Biochemist: The target is a bacterial acyl-CoA hydrolase: MQQELDSKTMQHHKLVLPEHMNHQGSLFGGYLLMWIDEVAYMTANLHFPGHRFVTIALDNVEFKHRIECGEIICFLALLEKQGNTSLTYRISVTGTREQSDKLLFETRVSFVSVDDKGKKVLLKI

The starting nanobody, numbered sequentially along its chain, is: QVQLVESGGGLVQSGDSLRLSCTASGRTDSILFIGWYRQAPGKRRELVADILNNGRTDYADSVKGRFTISRDNTKDTVYLQMNSLKPEDTAVYYCNAYSLRTHTLYWGKGTQVTVSS

Modelled complex:
Amino acid sequence: MQQELDSKTMQHHKLVLPEHMNHQGSLFGGYLLMWIDEVAYMTANLHFPGHRFVTIALDNVEFKHRIECGEIICFLALLEKQGNTSLTYRISVTGTREQSDKLLFETRVSFVSVDDKGKKVLLKI
Amino acid sequence: QVQLVESGGGLVQSGDSLRLSCTASGRTDSILFIGWYRQAPGKRRELVADILNNGRTDYADSVKGRFTISRDNTKDTVYLQMNSLKPEDTAVYYCNAYSLRTHTLYWGKGTQVTVSS
């Protein structure tokens, strides 16, 4: 089957802890967005080793679903677009256990490949 | 590559107000958020408030309604206005920032806030 052709997608799980909670009992936005950038960045480095990636866009979509303490959430990273010097990943955050496969949050992260001086560098295949 | 300097700490009495500042310097053009943490003696460091690059703010339950996080027009300085201070607010206060350029969380050295009864 197409398991090796699915290398464009990566999964990562995170346990949501009490220290991550705001006054409404939901995950602080900073933690969620940081984890999204980290997952996308790790995925980009695994897909395209040897590159320095800078995040140039991260959609700050409104947080409509609560993510509560004790949840195990799953980040699914899909390479959606590849340019000459840029990548765009779709990051989907889903619940597990009681909220199995429920889409809790989704956004896109765009990178540019750069050299040590910040100048754009072509992606190597 | 980002340096953070906190200021505004001090010794105050219960019920007083205090305003902390966090000034970022260096490569600040891609900061995703700035957060304020505190750590009291013998306790874990806890997040008390954050402000995202789009202006969204949030607070821990322990400070909601008493503390306000805000940002100046340059987005290089973030404030924590602390009203109705209690002895339980005594801690070292740290700011941090996450950079989308380096994918790294940077921390300040902290500023002491002491609230006497």
């Amino acid at each position: 089957m197409q398991q090796e052709l699915d290398s464009k997608t990566m999964q990562h799980h995170k346990l949501v802890l009490p220290e991550h909670m705001n006054h409404q009992g939901s995950l602080f936005g900073g933690y969620l967005l940081m984890w999204i950038d980290e997952v996308a960045y790790m995925t980009a480095n695994l897909h395209f080793p040897g590159h320095r990636f800078v995040t140039i866009a991260l959609d700050n979509v409104e947080f409509k679903h609560r993510i509560e303490c004790g949840e195990i959430i799953c980040f699914l990273a899909l390479l959606e677009k590849q340019g000459n010097t840029s990548l765009t990943y779709r990051i989907s955050v889903t619940g597990t256990r009681e909220q199995s496969d429920k889409l809790l949050f989704e956004t896109r992260v765009s990178f540019v490949s750069v050299d040590d001086k910040g100048k754009k560098v072509l992606l190597k295949i | 590559q980002v340096q953070l300097v906190e200021s505004g700490g001090g010794l105050v009495q219960s019920g007083d107000s205090l305003r902390l500042s966090c000034t970022a310097s260096g490569r600040t053009d891609s900061i995703l958020f700035i957060g304020w943490y505190r750590q009291a003696p013998g306790k874990r460091r806890e997040l008390v408030a954050d402000i995202l690059n789009n202006g969204r703010t949030d607070y821990a339950d322990s400070v909601k309604g008493r503390f306000t996080i805000s940002r100046d027009n340059t987005k290089d300085t973030v404030y924590l206005q602390m009203n109705s201070l209690k002895p339980e607010d005594t801690a070292v206060y740290y700011c941090n920032a996450y950079s989308l350029r380096t994918h790294t969380l940077y921390w300040g050295k902290g500023t002491q806030v002491t609230v006497s009864s």

Structural biologist: All structures and outcomes here are computed predictions about the binding interface, not measurements.

Biochemist: What happens with the nanobody mutations aspartate 50 to threonine and histidine 103 to phenylalanine?

Structural biologist: Asp50, in CDR2, lies against target Phe28 and hydrogen-bonds to the Gly30 backbone. His103, in CDR3, hydrogen-bonds to target Asp37 and the Phe53 backbone while touching Tyr41 and Phe111. The pair is predicted to weaken binding greatly, leaving no reliable pose. Phenylalanine cannot make histidine's side-chain hydrogen bonds, though either mutation could be responsible.

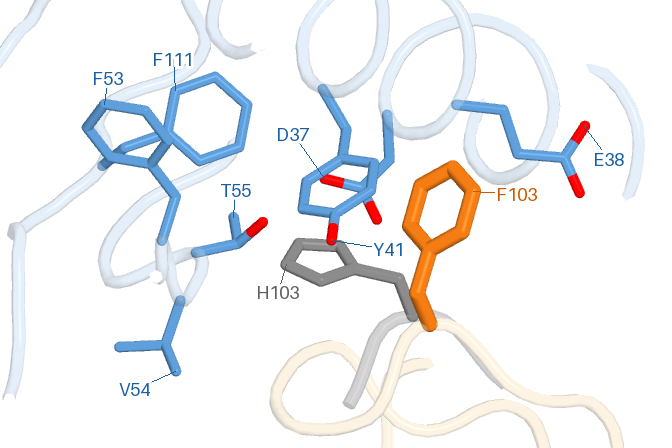
Histidine 103 to phenylalanine near target Asp37, Tyr41 and Phe53, with the old side chain gray, the new one orange and target residues blue. The close-ups each come from a single predicted structure, whose polar contacts are dashed; a bond that most other predictions lack is treated as absent in the text.

Biochemist: How about arginine 56 to serine, aspartate 58 to asparagine, tyrosine 59 to phenylalanine and leucine 100 to isoleucine?

Structural biologist: In CDR2, Arg56 touches target Phe63, Asp58 hydrogen-bonds to target Asn22 and His23 beside Phe28, and Tyr59 bonds to that histidine through its backbone. CDR3's Leu100 meets target Asp37 and pairs backbones with Thr55. Predicted binding is far weaker, with no dependable placement. Even conservative swaps may disturb a close fit.

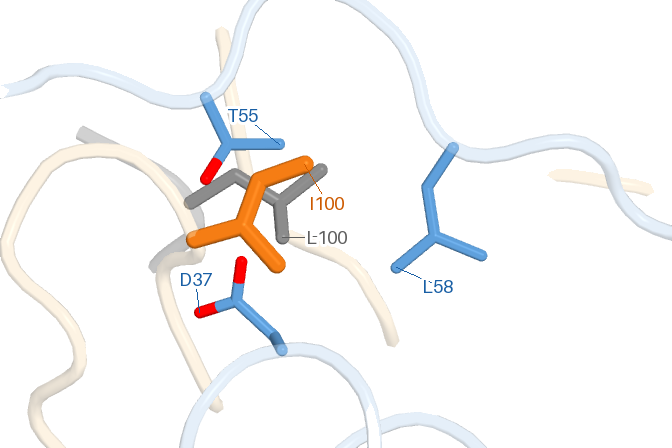
Leucine 100 to isoleucine, overlaid on the earlier pose, near target Asp37 and Thr55.

Biochemist: And tyrosine 98 to methionine with histidine 103 to tyrosine?

Structural biologist: Tyr98, in CDR3, rests against target Met34 and, like His103, hydrogen-bonds to target Asp37. This design is predicted to weaken binding. The nanobody docks differently, with Met98 against target Thr9 and Tyr103 by target Thr9, Gln11 and Leu76. Replacing both partners of Asp37 may release the loop from its site.

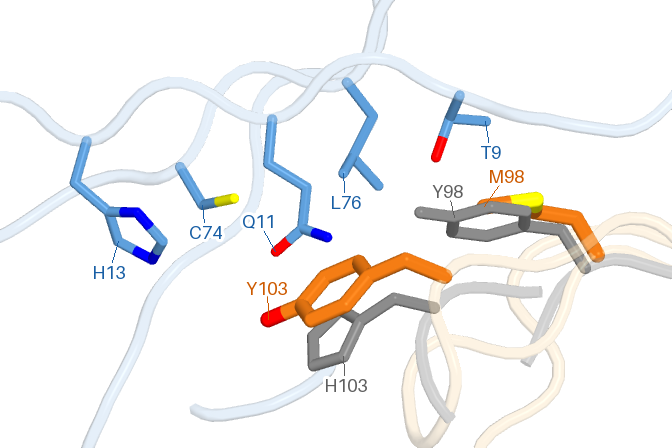
Tyrosine 98 to methionine and histidine 103 to tyrosine, with the old binder overlaid on the new pose, near target Thr9, Gln11 and Leu76.

Biochemist: What about phenylalanine 33 to leucine with histidine 103 to arginine?

Structural biologist: Phe33, in CDR1, covers target Gly30 and Met34, while His103 links target Asp37 and Phe53. Binding is predicted to weaken. Leu33 keeps the same partners. Arg103 retains target Tyr41 and Phe53 and adds a hydrogen bond to Thr55, but loses Asp37 and Phe111. The nanobody's Leu100 also loses its backbone bond to Thr55, so the longer arginine may unsettle CDR3.

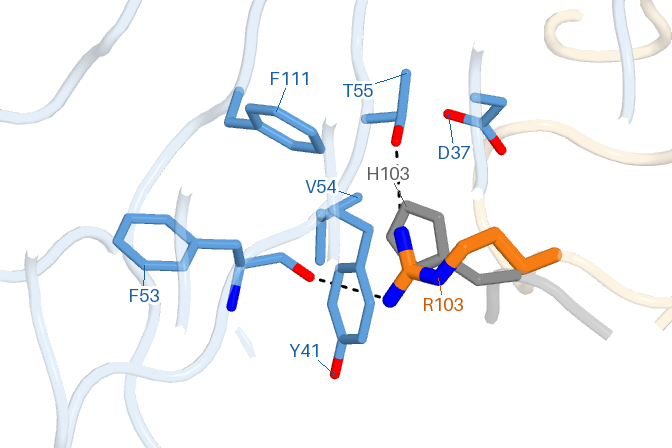
Histidine 103 to arginine near target Asp37, Tyr41, Phe53 and Thr55.

Biochemist: Suppose we take arginine 56 to glycine and aspartate 58 to serine?

Structural biologist: Arg56 leans on target Phe63, and Asp58 bonds to target Asn22 and His23. The prediction is weaker binding. Gly56 makes no lasting contact, and Ser58 touches only target Phe28, probably being too short for the aspartate's hydrogen bonds. A new contact between Tyr98 and target Glu38 apparently does not compensate.

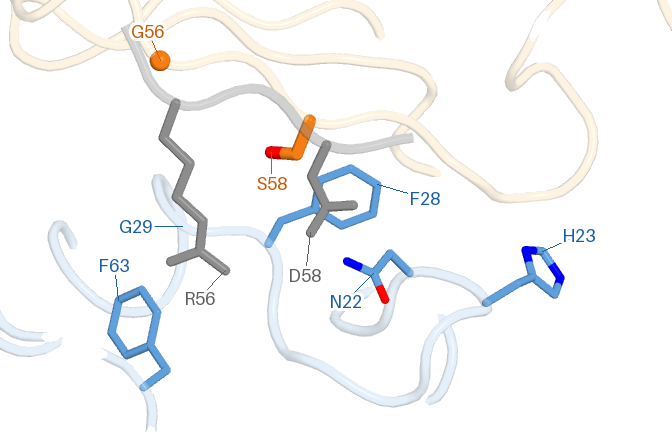
Arginine 56 to glycine and aspartate 58 to serine near target Asn22, His23, Phe28 and Phe63.

Biochemist: What comes of leucine 32 to histidine, aspartate 50 to phenylalanine, asparagine 54 to tyrosine and tyrosine 59 to histidine?

Structural biologist: On the target, Leu32 of CDR1 touches Leu33, and the CDR2 residues meet Phe28 and Gly30, Asn60, and His23, respectively. Together the mutations are predicted to weaken binding sharply. No trustworthy complex emerges, so contacts cannot identify the cause.

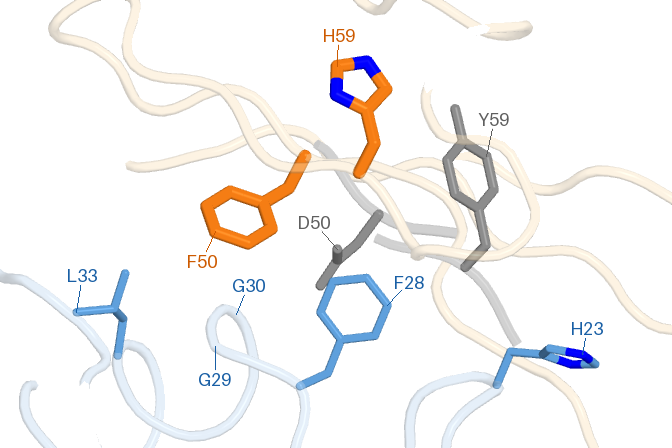
Aspartate 50 to phenylalanine and tyrosine 59 to histidine near target His23, Phe28 and Gly30.

Biochemist: And leucine 32 to tyrosine, phenylalanine 33 to methionine, asparagine 54 to leucine and histidine 103 to tyrosine?

Structural biologist: The CDR1 pair covers target Gly30, Leu33 and Met34, Asn54 meets target Asn60, and His103 bonds to target Asp37 and Phe53. Predicted binding falls steeply, and the pose is uncertain. Tyrosine may be too large for histidine's niche, but its effect is not isolated.

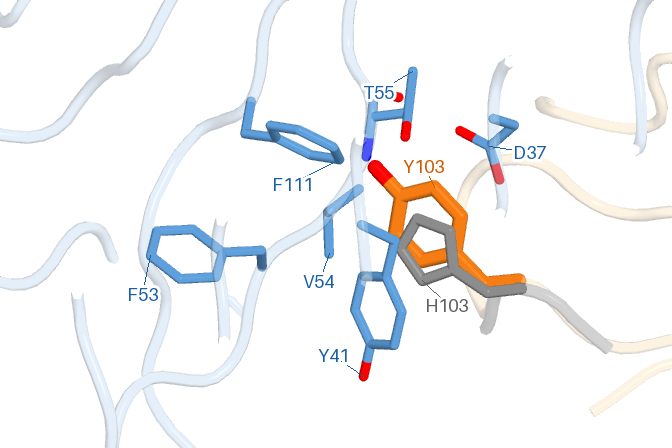
Histidine 103 to tyrosine, overlaid on the earlier pose, near target Asp37, Tyr41 and Phe111.

Biochemist: How do aspartate 50 to phenylalanine, aspartate 58 to glycine, tyrosine 59 to arginine and tyrosine 98 to leucine fare?

Structural biologist: The CDR2 residues engage target Asn22, His23, Phe28 and Gly30, while Tyr98 engages target Met34 and Asp37. Much weaker binding is predicted, without a credible arrangement. Gly58 and Leu98 remove hydrogen-bonding groups from separate loops, which could loosen both.

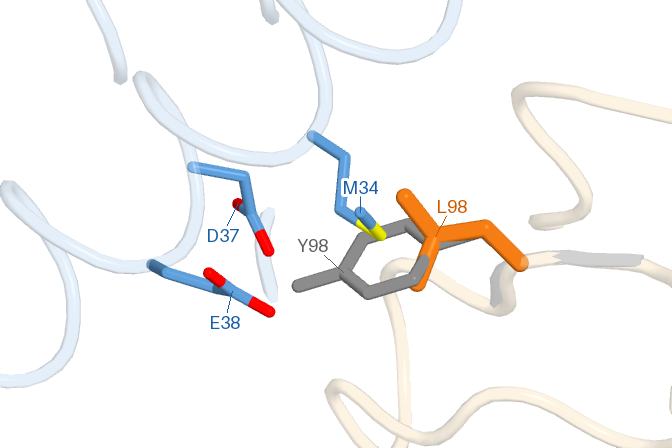
Tyrosine 98 to leucine, overlaid on the earlier pose, near target Met34, Asp37 and Glu38.

Biochemist: What of aspartate 50 to asparagine, asparagine 54 to phenylalanine, tyrosine 98 to alanine and arginine 101 to lysine?

Structural biologist: Their target partners are, in order, Phe28 and Gly30, Asn60, Met34 and Asp37, and Val54. This set is predicted to weaken binding severely, and the nanobody has no settled position. Ala98 lacks both the ring and the hydroxyl, one plausible cause among several.

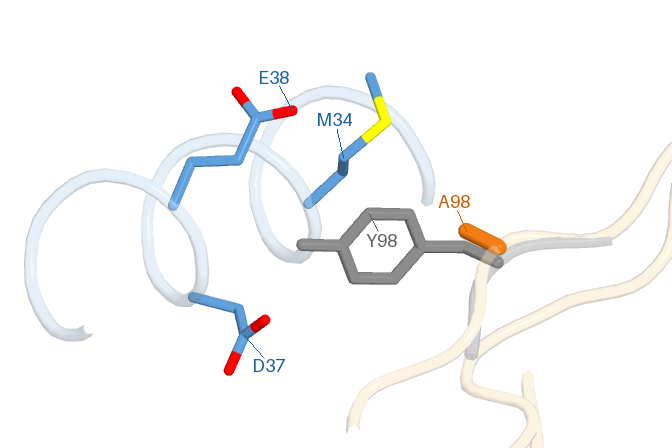
Tyrosine 98 to alanine, overlaid on the earlier pose, near target Met34 and Asp37.

Biochemist: What does leucine 105 to phenylalanine do alone?

Structural biologist: Leu105, in CDR3, touches target Met34. The swap is predicted to weaken binding. Phe105 keeps that contact and Asp58 gains a bond to the target's Gly29 backbone, but His103 loses target Phe111. The ring may nudge the loop out of place.

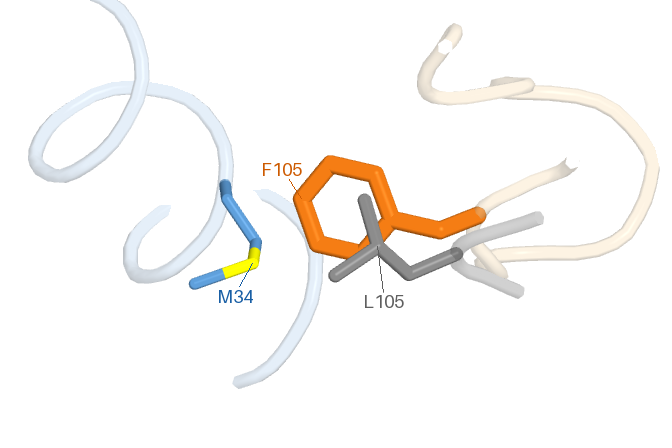
Leucine 105 to phenylalanine beside target Met34.

Biochemist: And aspartate 58 to valine?

Structural biologist: Asp58 bonds to target Asn22 and His23 and lies against Phe28. Changing it is predicted to weaken binding greatly. The nanobody adopts another pose, where Val58 merely grazes target Glu80 and Arg90. Valine's side chain cannot hydrogen-bond, which suggests that the aspartate's polar contacts help fix the orientation.

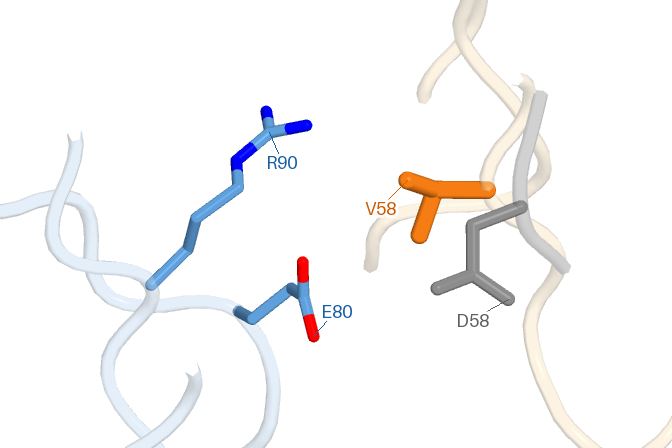
Aspartate 58 to valine, with the old binder overlaid on the new pose, near target Glu80 and Arg90.

Biochemist: How about histidine 103 to methionine by itself?

Structural biologist: His103 joins target Asp37 and the Phe53 backbone beside Tyr41 and Phe111. Predicted binding drops drastically, and no convincing pose remains. This isolates the position: a compact ring that hydrogen-bonds within aromatic surroundings seems to offer what a flexible, nonpolar chain cannot.

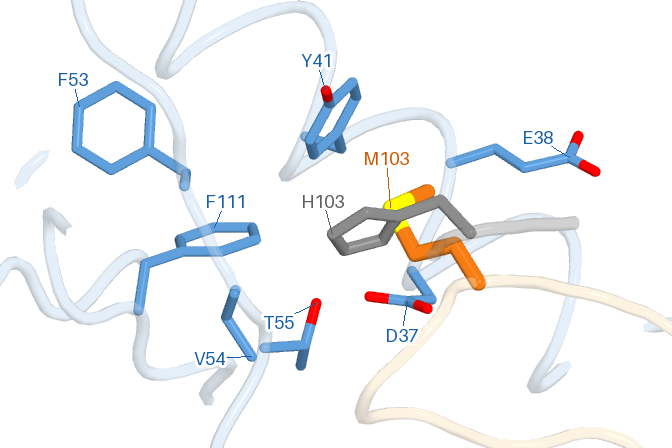
Histidine 103 to methionine near target Asp37, Tyr41, Phe53 and Phe111.

Biochemist: Now leucine 52 to serine, aspartate 58 to isoleucine, tyrosine 59 to methionine and histidine 103 to methionine?

Structural biologist: Leu52, in CDR2, nestles against target Gly29, Leu33 and Phe63. Asp58 and Tyr59 hold the target's His23 loop, and His103 its Asp37 region. Binding is predicted to be far weaker, with placement unresolved. Met103 alone could account for that. The starting design remains the incumbent.

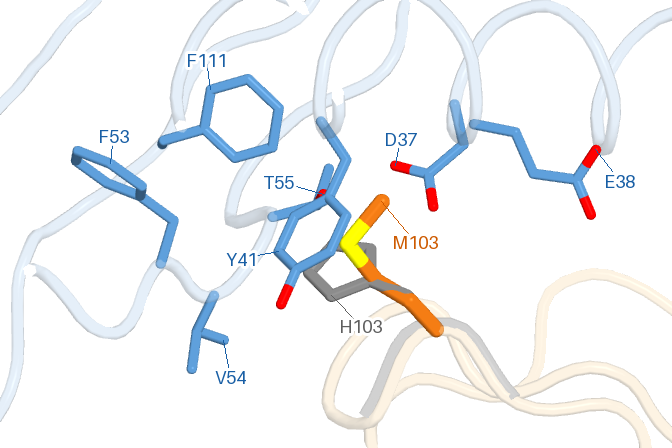
Histidine 103 to methionine, overlaid on the earlier pose, near target Asp37, Tyr41 and Phe53.

Biochemist: What about aspartate 29 to serine with leucine 105 to glutamate?

Structural biologist: Asp29, in CDR1, has no consistent target partner, and Leu105 touches target Met34. The pair is predicted to strengthen binding and becomes the incumbent. Ser29 stays clear of the target, while Glu105 still meets Met34. Asp58 gains the bond to target Gly29, but so it does in the Phe105 design, so the contacts do not explain the gain.

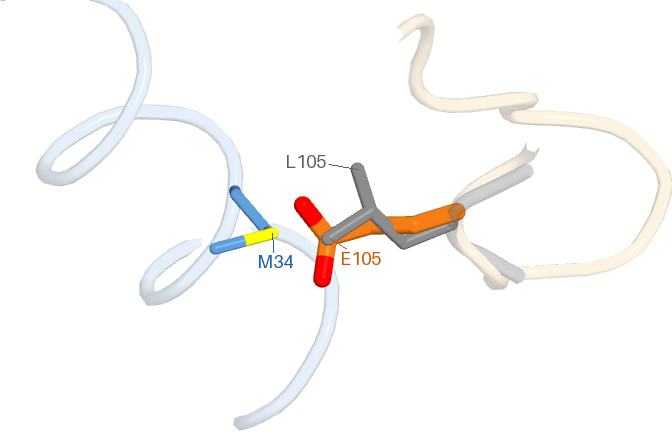
Leucine 105 to glutamate beside target Met34.

Biochemist: On that incumbent, what does aspartate 50 to phenylalanine do?

Structural biologist: Asp50 lies against target Phe28 and bonds to the Gly30 backbone. This mutation is predicted to strengthen binding, and it carries forward. Phe50 trades the hydrogen bond for close contact with both residues, while Leu52 and Asp58 lose target Gly29. A nonpolar ring probably suits this aromatic patch better than a partly buried charge. The earlier Phe50 designs may have suffered from their accompanying mutations.

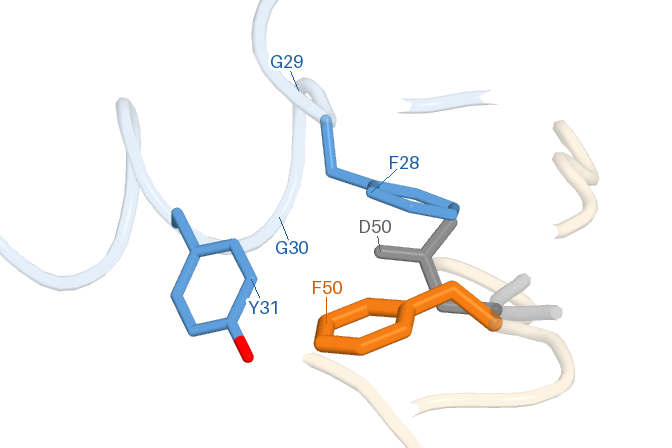
Aspartate 50 to phenylalanine near target Phe28, Gly29 and Gly30.

Biochemist: And from there, phenylalanine 50 to methionine, arginine 101 to tryptophan, threonine 102 to aspartate and glutamate 105 to leucine?

Structural biologist: Phe50 covers target Phe28 and Gly30. In CDR3, Arg101 touches target Val54, Thr102 has no regular partner, and Glu105 meets target Met34. Stronger binding is predicted, making this the incumbent. Met50 keeps the same partners, Trp101 spans target Val54 and Gly118, Asp102 remains free, and the restored Leu105 only brushes Met34. Tryptophan's broad face may bury more surface, though no mutation can be credited separately.

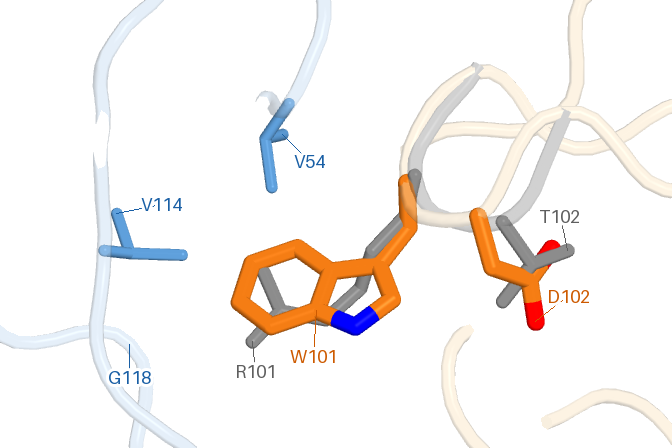
Arginine 101 to tryptophan and threonine 102 to aspartate near target Val54, Val114 and Gly118.

Biochemist: Which design is best overall?

Structural biologist: That one, with a confidently modelled interface and far stronger predicted binding than the start. It carries Ser29, Met50, Trp101 and Asp102: QVQLVESGGGLVQSGDSLRLSCTASGRTSSILFIGWYRQAPGKRRELVAMILNNGRTDYADSVKGRFTISRDNTKDTVYLQMNSLKPEDTAVYYCNAYSLWDHTLYWGKGTQVTVSS

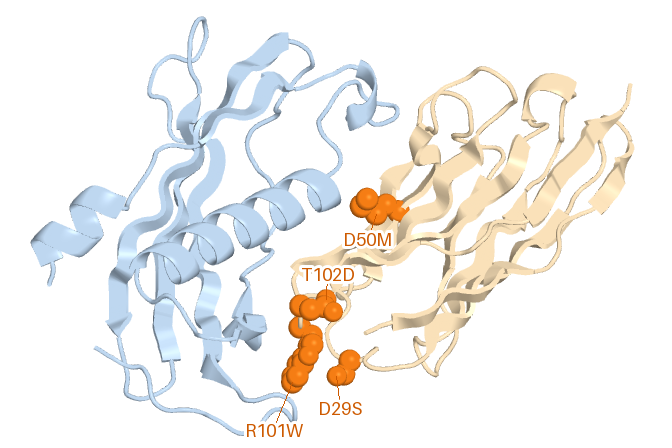
The final complex, with the target pale blue, the nanobody pale orange and side chains that differ from the start as orange spheres.

Biochemist: So what does this target want from a binder?

Structural biologist: The predictions favor polar anchors flanking a hydrophobic patch. Keep Asp58 for target Asn22 and His23, and His103 for target Asp37 and the Phe53 backbone; single substitutions support both. Tyr98 also bonds to target Asp37, and the backbones of Tyr59 and Leu100 pair with target His23 and Thr55, though these positions only change in combinations.

Between the anchors, the predictions favor a sizeable nonpolar residue at 50, phenylalanine or methionine, over target Phe28 and Gly30. The best model also keeps Leu32, Phe33 and framework Leu47 against target Leu33, Met34 and Phe28, with framework Tyr37 bonded to target Tyr31. Tryptophan at 101 suits target Val54 and Gly118, although its own contribution is uncertain. Avoid phenylalanine at 105, and above all avoid trading the hydrogen bonds at 58 or 103 for nonpolar side chains.